Edits to a nanobody against a Streptomyces PqqD family chaperone

The target was the lasso peptide biosynthesis PqqD family chaperone from Streptomyces.

Target sequence: MSYSLAPHVAAAETDDGMVLLHETTGRYWMLNTTGAAVVRSLRQGKEVAEIVDELSARFSLDITRVTADVDALLKRLTEAGLVTR

Starting nanobody, numbered sequentially along the chain: DVQLVESGGGLVQPGGSLRLSCAASGFTISSYPTSWFRQAPGKEREFIGAISDGDVVKYYAVSEKGRFTISRDNSKNTLYLQMNSLRPEDTAVYYCAAGRTKYPSGMYSGGGYWGQGTLVTVSS

Backbone model:
Amino acid sequence: MSYSLAPHVAAAETDDGMVLLHETTGRYWMLNTTGAAVVRSLRQGKEVAEIVDELSARFSLDITRVTADVDALLKRLTEAGLVTR
Amino acid sequence: DVQLVESGGGLVQPGGSLRLSCAASGFTISSYPTSWFRQAPGKEREFIGAISDGDVVKYYAVSEKGRFTISRDNSKNTLYLQMNSLRPEDTAVYYCAAGRTKYPSGMYSGGGYWGQGTLVTVSS
């Protein structure tokens, strides 16, 4: 199962992250480095399992912790209407 | 009654500078992350920059790095955007917005409050 950005969501890169804006609701999220990496990978069509593997390797982090953090982020983005499953 | 009111827009020549203001009422502007966005005709609204609650951290869109400076004057409850080296592509309606929630991971959600916008036209 994969996620994608919802319709009408604009993304802007920042030095240390990313901003997602839902253009019709006006709600936005400012994401840190890890959150931005997740969103970039979703836009490339990657599955959650692949995203977790890449983040764990990139940041030298425990895969169980990364899985929990990615799942929590995706839940919050879905609740905000920024991502769909 | 929360309000954000932008001002300072107008006509400016390419290469010029302009300072926008966003006056807040109904809340203390330094208690929330606050942001600048813009929207050119026919385009999506675009993030420019933000300043965190307490003035600790500033964020800028990579595309605007070095030309625009965000600041806040807490005694006037006002957010500012200093724009330098303006180009015709900077022509847009400029909006300020206030954040809603800060998450423990250092992420923010915003867009609970928006101003009505101020028009900036950059034309020779």
């Amino acid at each position: 199962m994969s996620y994608s950005l919802a319709p009408h969501v604009a993304a802007a890169e920042t030095d240390d992250g990313m901003v997602l804006l839902h253009e019709t609701t006006g709600r936005y999220w400012m994401l840190n480095t890890t959150g931005a990496a997740v969103v970039r990978s979703l836009r490339q069509g990657k599955e959650v399992a692949e995203i977790v593997d890449e983040l764990s390797a990139r940041f030298s982090l425990d895969i169980t912790r990364v899985t929990a953090d990615v799942d929590a982020l995706l839940k919050r983005l879905t609740e905000a209407g920024l991502v769909t499953r | 009654d929360v309000q954000l009111v932008e001002s300072g827009g107008g006509l400016v020549q390419p290469g010029g500078s302009l300072r926008l203001s966003c006056a807040a009422s109904g809340f203390t502007i330094s208690s929330y992350p606050t942001s600048w966005f813009r929207q050119a005709p026919g385009k999506e609204r675009e993030f420019i920059g933000a300043i965190s609650d307490g003035d600790v951290v500033k964020y800028y869109a990579v595309s605007e790095k070095g030309r625009f400076t965000i600041s806040r004057d807490n005694s006037k409850n006002t957010l500012y955007l200093q724009m330098n080296s303006l180009r015709p592509e900077d022509t847009a309606v400029y909006y300020c917005a206030a954040g809603r929630t800060k998450y423990p991971s250092g992420m923010y959600s915003g867009g609970g409050y928006w101003g009505q916008g101020t028009l900036v036209t950059v034309s020779s």

All structures and binding effects described here were computed, and none was measured.

1. The first variant changed the binder's isoleucine 29 to phenylalanine and glycine 110 to serine. Predicted binding was impaired, so the starting nanobody remained the working design. Ile29, in CDR1, had no consistent target contact, whereas Gly110, in CDR3, formed a backbone hydrogen bond with target Tyr28. The variant could not be placed reliably on the target. A side chain at 110 may have disturbed the backbone pairing.

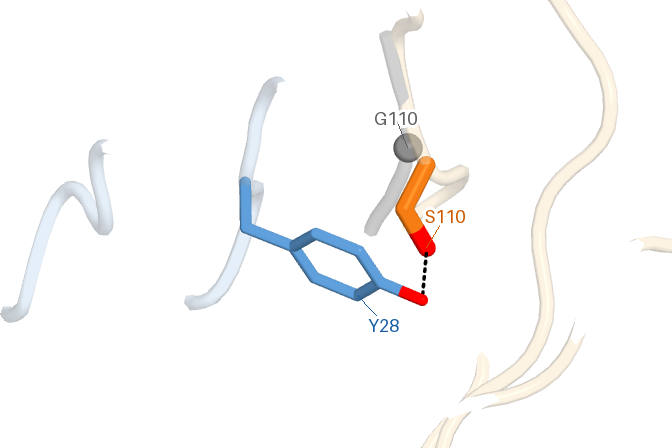
Glycine 110 to serine is shown beside target Tyr28, with the old side chain in gray, the new one in orange and the target in blue. Here and below, any dashes link polar atoms that lie close in one sampled model; the discussion ignores those that don't recur across predictions.

2. With tyrosine 108 to arginine and glycine 110 to serine, the nanobody was predicted to bind far worse than the working design. Tyr108 had rested against target Met30 and bonded to its backbone. No dependable complex emerged, possibly because both edits fell in the stretch of CDR3 that paired with this target strand.

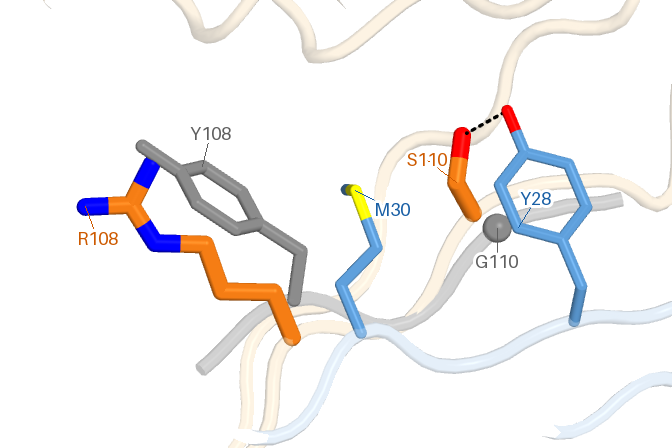
Tyrosine 108 to arginine and glycine 110 to serine are shown with target Tyr28 and Met30.

3. Changing methionine 107 to phenylalanine and tyrosine 108 to arginine made modelled binding worse. Met107 had touched target Leu31, Asn32 and Leu73. Phe107 kept the leucines and reached target Trp29 and Arg76 but left Asn32, which also lost its hydrogen bond to the backbone of binder Ser105. Arg108 retained the contacts with target Met30. The new contacts may not have repaid the loss at Asn32.

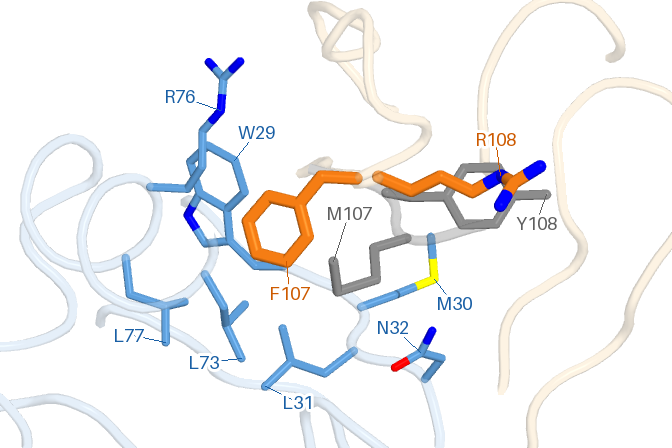
Methionine 107 to phenylalanine and tyrosine 108 to arginine are shown with target Trp29 through Asn32, Leu73 and Arg76.

4. Incorporating serine 35 to arginine and tyrosine 108 to aspartate sharply reduced predicted affinity. Ser35 had formed a hydrogen bond with target Tyr28. The variant's placement was uncertain, so crowding by arginine and an ill-suited charge beside the nonpolar target Met30 were only plausible causes.

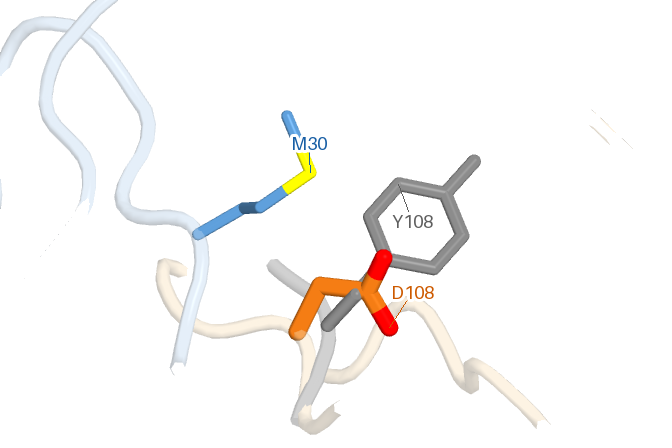
Tyrosine 108 to aspartate is shown beside target Met30.

5. When arginine 100 to leucine and glycine 111 to proline entered the binder, expected affinity fell steeply. Arg100 had sat near the like-charged target Arg27, and Gly111 had grazed target Gly26, Arg27 and Tyr28. No reliable binding arrangement was found. Proline restricts the backbone, and a distorted loop could have outweighed any relief of charge repulsion.

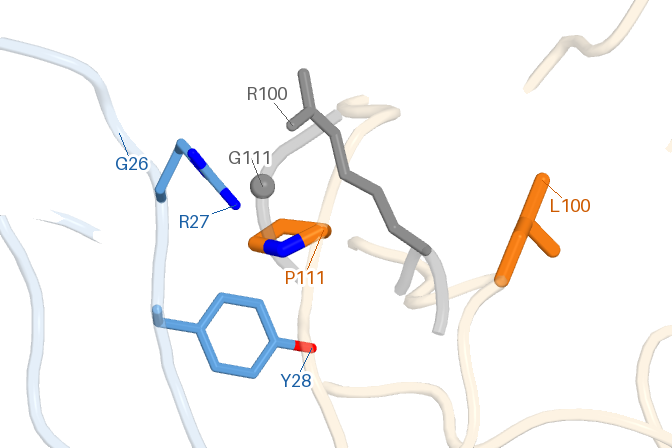
Arginine 100 to leucine and glycine 111 to proline are shown with target Gly26, Arg27 and Tyr28.

6. Serine 35 to glycine with alanine 98 to lysine gave a binder computed to be much looser than the working design. Glycine removed the hydroxyl available to target Tyr28, while lysine put a long, charged chain where alanine had just brushed that same residue. Either could have unsettled the site, but the modelled complex was too uncertain to tell.

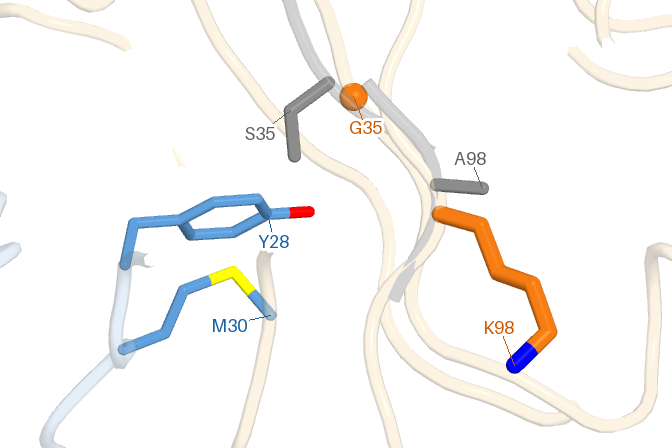
Serine 35 to glycine and alanine 98 to lysine are shown with target Tyr28 and Met30.

7. Under tyrosine 108 to lysine and serine 109 to glycine, predicted binding was impaired. Lys108 kept the backbone bond to target Met30 but lost the packing, and Gly109 only skimmed target Trp29, where serine had rested. Binder Ala50 and Ala97 also lost contact with target Met30 and Tyr28, respectively. New contacts from binder Thr101 and Met107 apparently did not make up for the thinner cover along the strand.

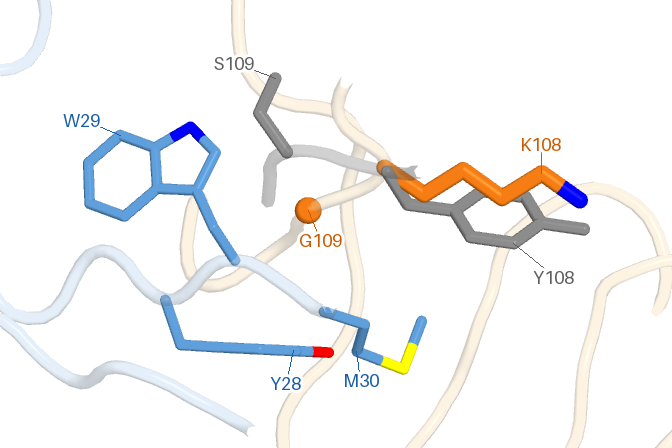
Tyrosine 108 to lysine and serine 109 to glycine are shown with target Tyr28, Trp29 and Met30.

8. The variant carrying tyrosine 103 to tryptophan and glycine 112 to glutamate was predicted to bind better, and it became the working design. Tyr103 had lain against target Trp29 and Arg76, and the larger tryptophan ring also reached Leu31 and Leu77, spanning strand and helix. Glu112 came lightly against target Arg27, which was no longer close to binder Arg100. Fuller nonpolar packing and a better charge balance could both have helped, although binder Met107 lost contact with target Leu73.

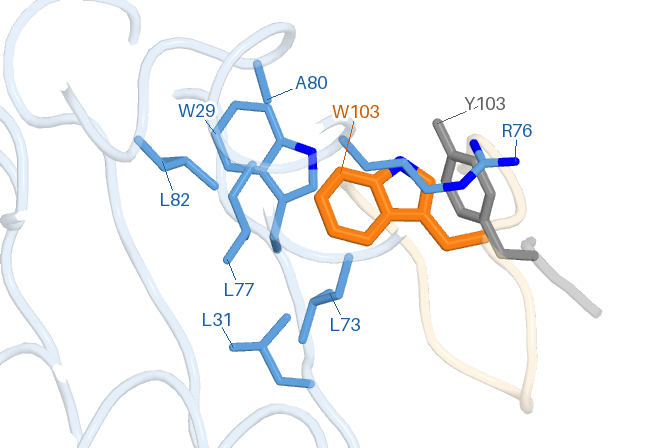
Tyrosine 103 to tryptophan is shown with target Trp29, Leu31, Leu73, Arg76 and Leu77.

9. Changing methionine 107 to serine and glutamate 112 to lysine made computed binding worse than in the new working design. Met107 had covered target Met30, Leu31 and Asn32, while serine packed only against Leu31 and formed a hydrogen bond to the Asn32 backbone. Lys112 brought a positive charge near target Arg27, though contact stayed marginal. Lost packing and charge repulsion were both possible costs.

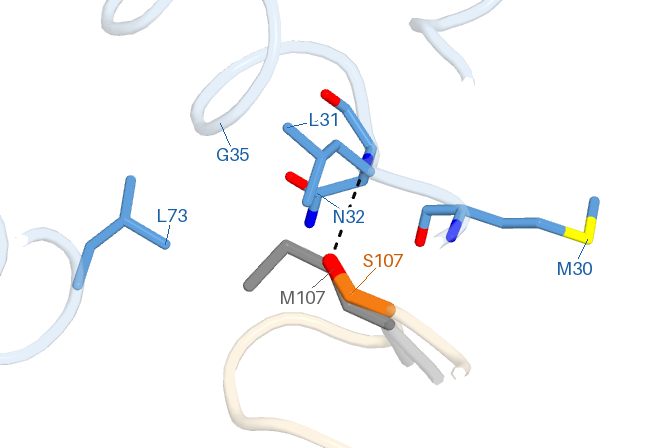
Methionine 107 to serine is shown with target Met30, Leu31, Asn32 and Leu73.

10. Introducing methionine 107 to glycine and glutamate 112 to phenylalanine reduced predicted affinity. Gly107 made no lasting contact with the target. Phe112 settled against target Arg27, but the backbone of binder Gly110 lost its hydrogen bond to that arginine. The added ring seemed insufficient to offset these losses.

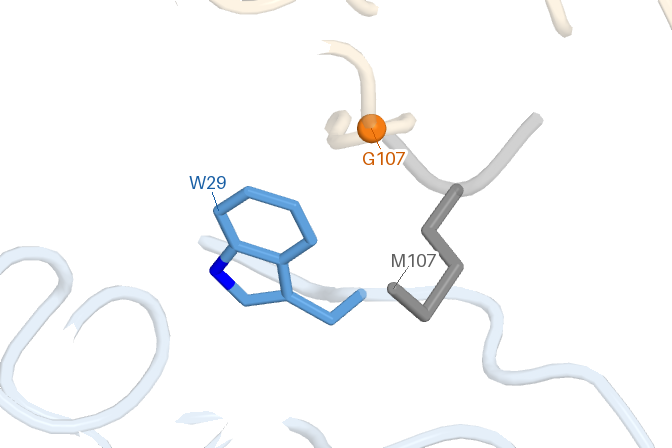
Methionine 107 to glycine is shown near target Trp29, with the old binder overlaid on the new pose.

11. When tryptophan 103 to tyrosine was combined with methionine 107 to isoleucine, modelled affinity fell. Tyr103 gave up target Leu31 and Leu77, and Ile107 touched target Trp29 instead of Met30 through Asn32. Farther away, the salt bridge between binder Lys65 and target Asp15 disappeared. The result fitted a preference for the larger ring at 103 without isolating it.

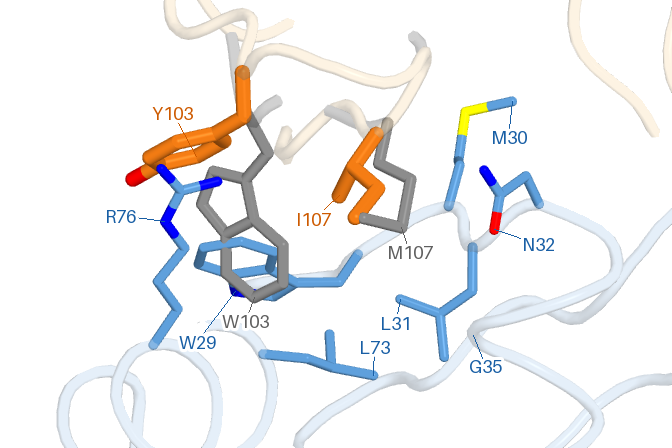
Tryptophan 103 to tyrosine and methionine 107 to isoleucine are shown with target Trp29 through Asn32, Leu73 and Arg76.

12. Tyrosine 108 to lysine and serine 109 to glycine, now tried alongside Trp103 and Glu112, gave a binder predicted to be far looser than the working design. Lys108 formed a salt bridge with target Asp16 and lay along Met30 through Asn32. Gly109 bonded to the target Met30 backbone, replacing serine's contacts with Arg27 and Trp29. Meanwhile, binder Trp103 lost target Arg76 and Leu77. The loop appeared to have shifted, gaining polar contacts at the expense of its hold on the helix.

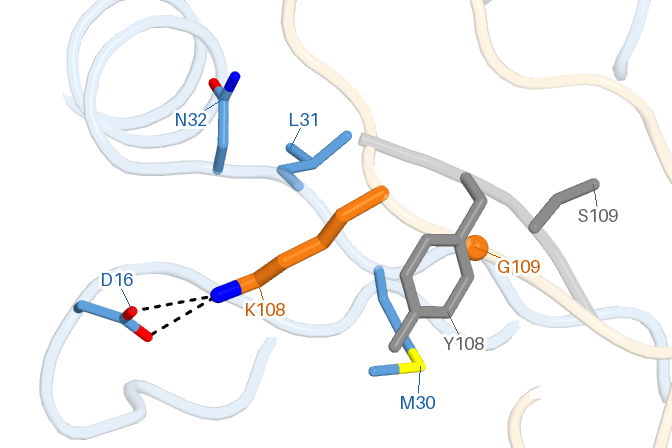
Tyrosine 108 to lysine and serine 109 to glycine are shown with target Asp16 and Met30 through Asn32, with the old binder overlaid on the new pose.

13. With serine 35 to valine and methionine 107 to isoleucine, expected binding was weakened. Valine still touched target Tyr28 but had no hydroxyl for the hydrogen bond. Isoleucine kept only target Leu31, suggesting that its shorter, branched chain could not match methionine's reach.

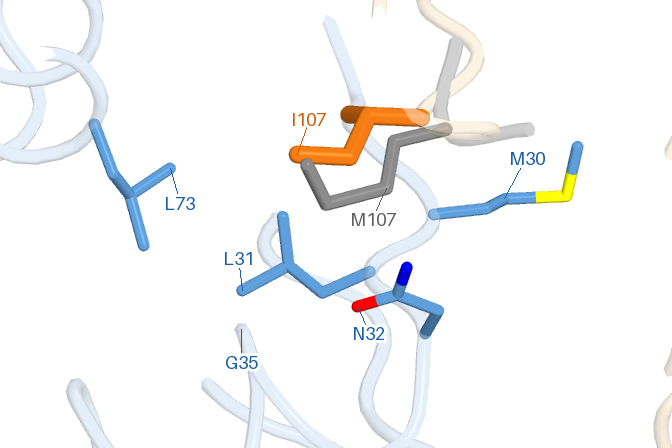
Methionine 107 to isoleucine is shown with target Met30, Leu31, Asn32 and Leu73.

14. The variant with tyrosine 108 to phenylalanine and serine 109 to glycine was predicted to bind better, and both edits joined the working design. Phe108 preserved the packing and backbone bond with target Met30, which binder Phe47 now touched in place of Ala50. Gly109 only brushed target Arg27 through Trp29, and its own contribution was unclear. This variant differed from variant 12 only at 108, so phenylalanine was favored over lysine there, probably because a nonpolar ring suited the methionine.

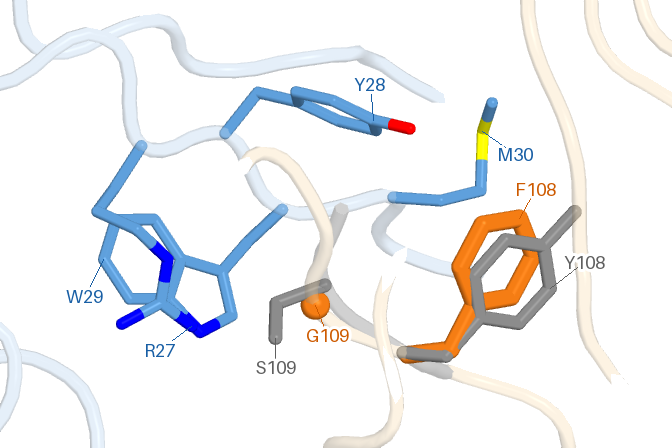
Tyrosine 108 to phenylalanine and serine 109 to glycine are shown with target Arg27 through Met30.

15. Changing glycine 110 to tryptophan and glutamate 112 to serine made predicted binding far worse. In the working design, the Gly110 backbone bonded to target Arg27 and Tyr28, and Glu112 now formed a salt bridge with Arg27. The variant had no trustworthy placement. Serine removed the charge needed for that bridge, and tryptophan may have pushed the paired backbones apart.

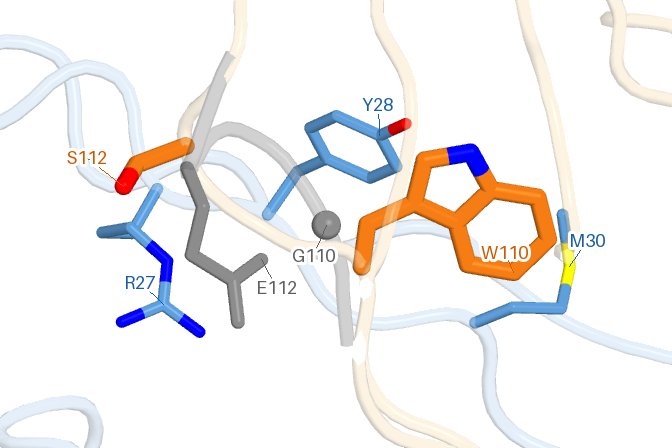
Glycine 110 to tryptophan and glutamate 112 to serine are overlaid on the earlier design's pose, with target Arg27, Tyr28 and Met30.

16. Incorporating serine 35 to tyrosine and tryptophan 103 to glutamine greatly reduced computed affinity. Trp103 had nestled among target Trp29, Leu31, Leu73, Arg76 and Leu77. A smaller, polar glutamine would probably cover that patch poorly, and tyrosine might crowd target Tyr28, but no reliable complex was available to check either idea.

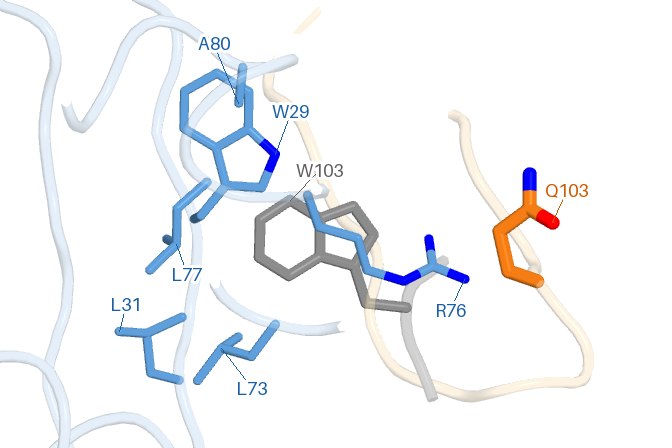
Tryptophan 103 to glutamine is overlaid on the earlier design's pose, with target Trp29, Leu31, Leu73, Arg76 and Leu77.

17. When glycine 109 to methionine and glycine 110 to methionine were put into the binder, predicted affinity dropped sharply. The glycines had lain along target Arg27 through Trp29, with Gly110 supplying the hydrogen bonds. The variant's binding geometry was unresolved, but long side chains plausibly prevented such a close approach.

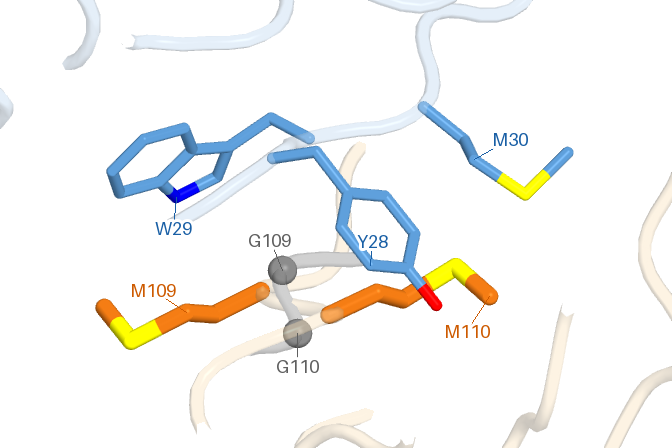
Glycine 109 to methionine and glycine 110 to methionine are shown with target Tyr28, Trp29 and Met30.

The best design overall was variant 14, which carried tyrosine 103 to tryptophan, tyrosine 108 to phenylalanine, serine 109 to glycine and glycine 112 to glutamate. Its interface was modelled with confidence, and it was predicted to bind far better than the starting nanobody.

Final sequence: DVQLVESGGGLVQPGGSLRLSCAASGFTISSYPTSWFRQAPGKEREFIGAISDGDVVKYYAVSEKGRFTISRDNSKNTLYLQMNSLRPEDTAVYYCAAGRTKWPSGMFGGGEYWGQGTLVTVSS

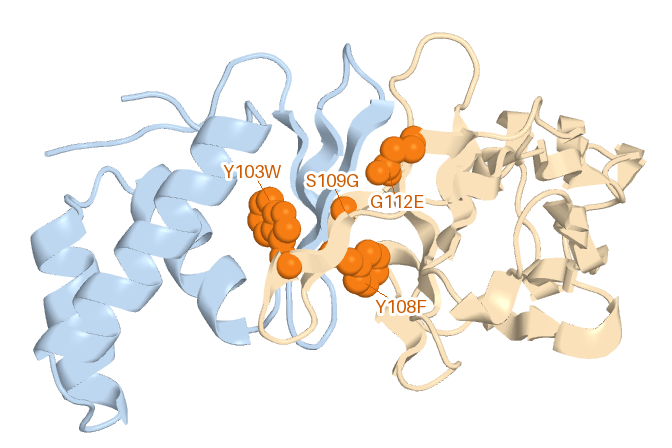
The whole final complex is shown with the target in pale blue, the binder in pale orange and the side chains that differ from the start as orange spheres.

The predictions favored a CDR3 that paired with the target strand around Tyr28 and Met30 while reaching the helix at Leu73, Arg76 and Leu77. On the binder, this meant a large aromatic tryptophan at 103, a flexible methionine at 107, a nonpolar ring at 108 and glycine at 110, with glycine also accommodated at 109. A small hydroxyl-bearing residue at 35 suited target Tyr28, and an acidic residue at 112 complemented target Arg27. The unedited binder residues Phe37, Phe47, Tyr59 and Trp114 supplied further aromatic packing against the target's strands.

The predictions disfavored charged residues at binder position 108, replacements for Ser35 or Met107, side chains at 110, and the variants with lysine at 98 or proline at 111. Because edits came in pairs, most of these preferences remained inferences. New contacts, even a salt bridge, did not raise predicted affinity when the loop gave up much of its existing fit to the strand or helix.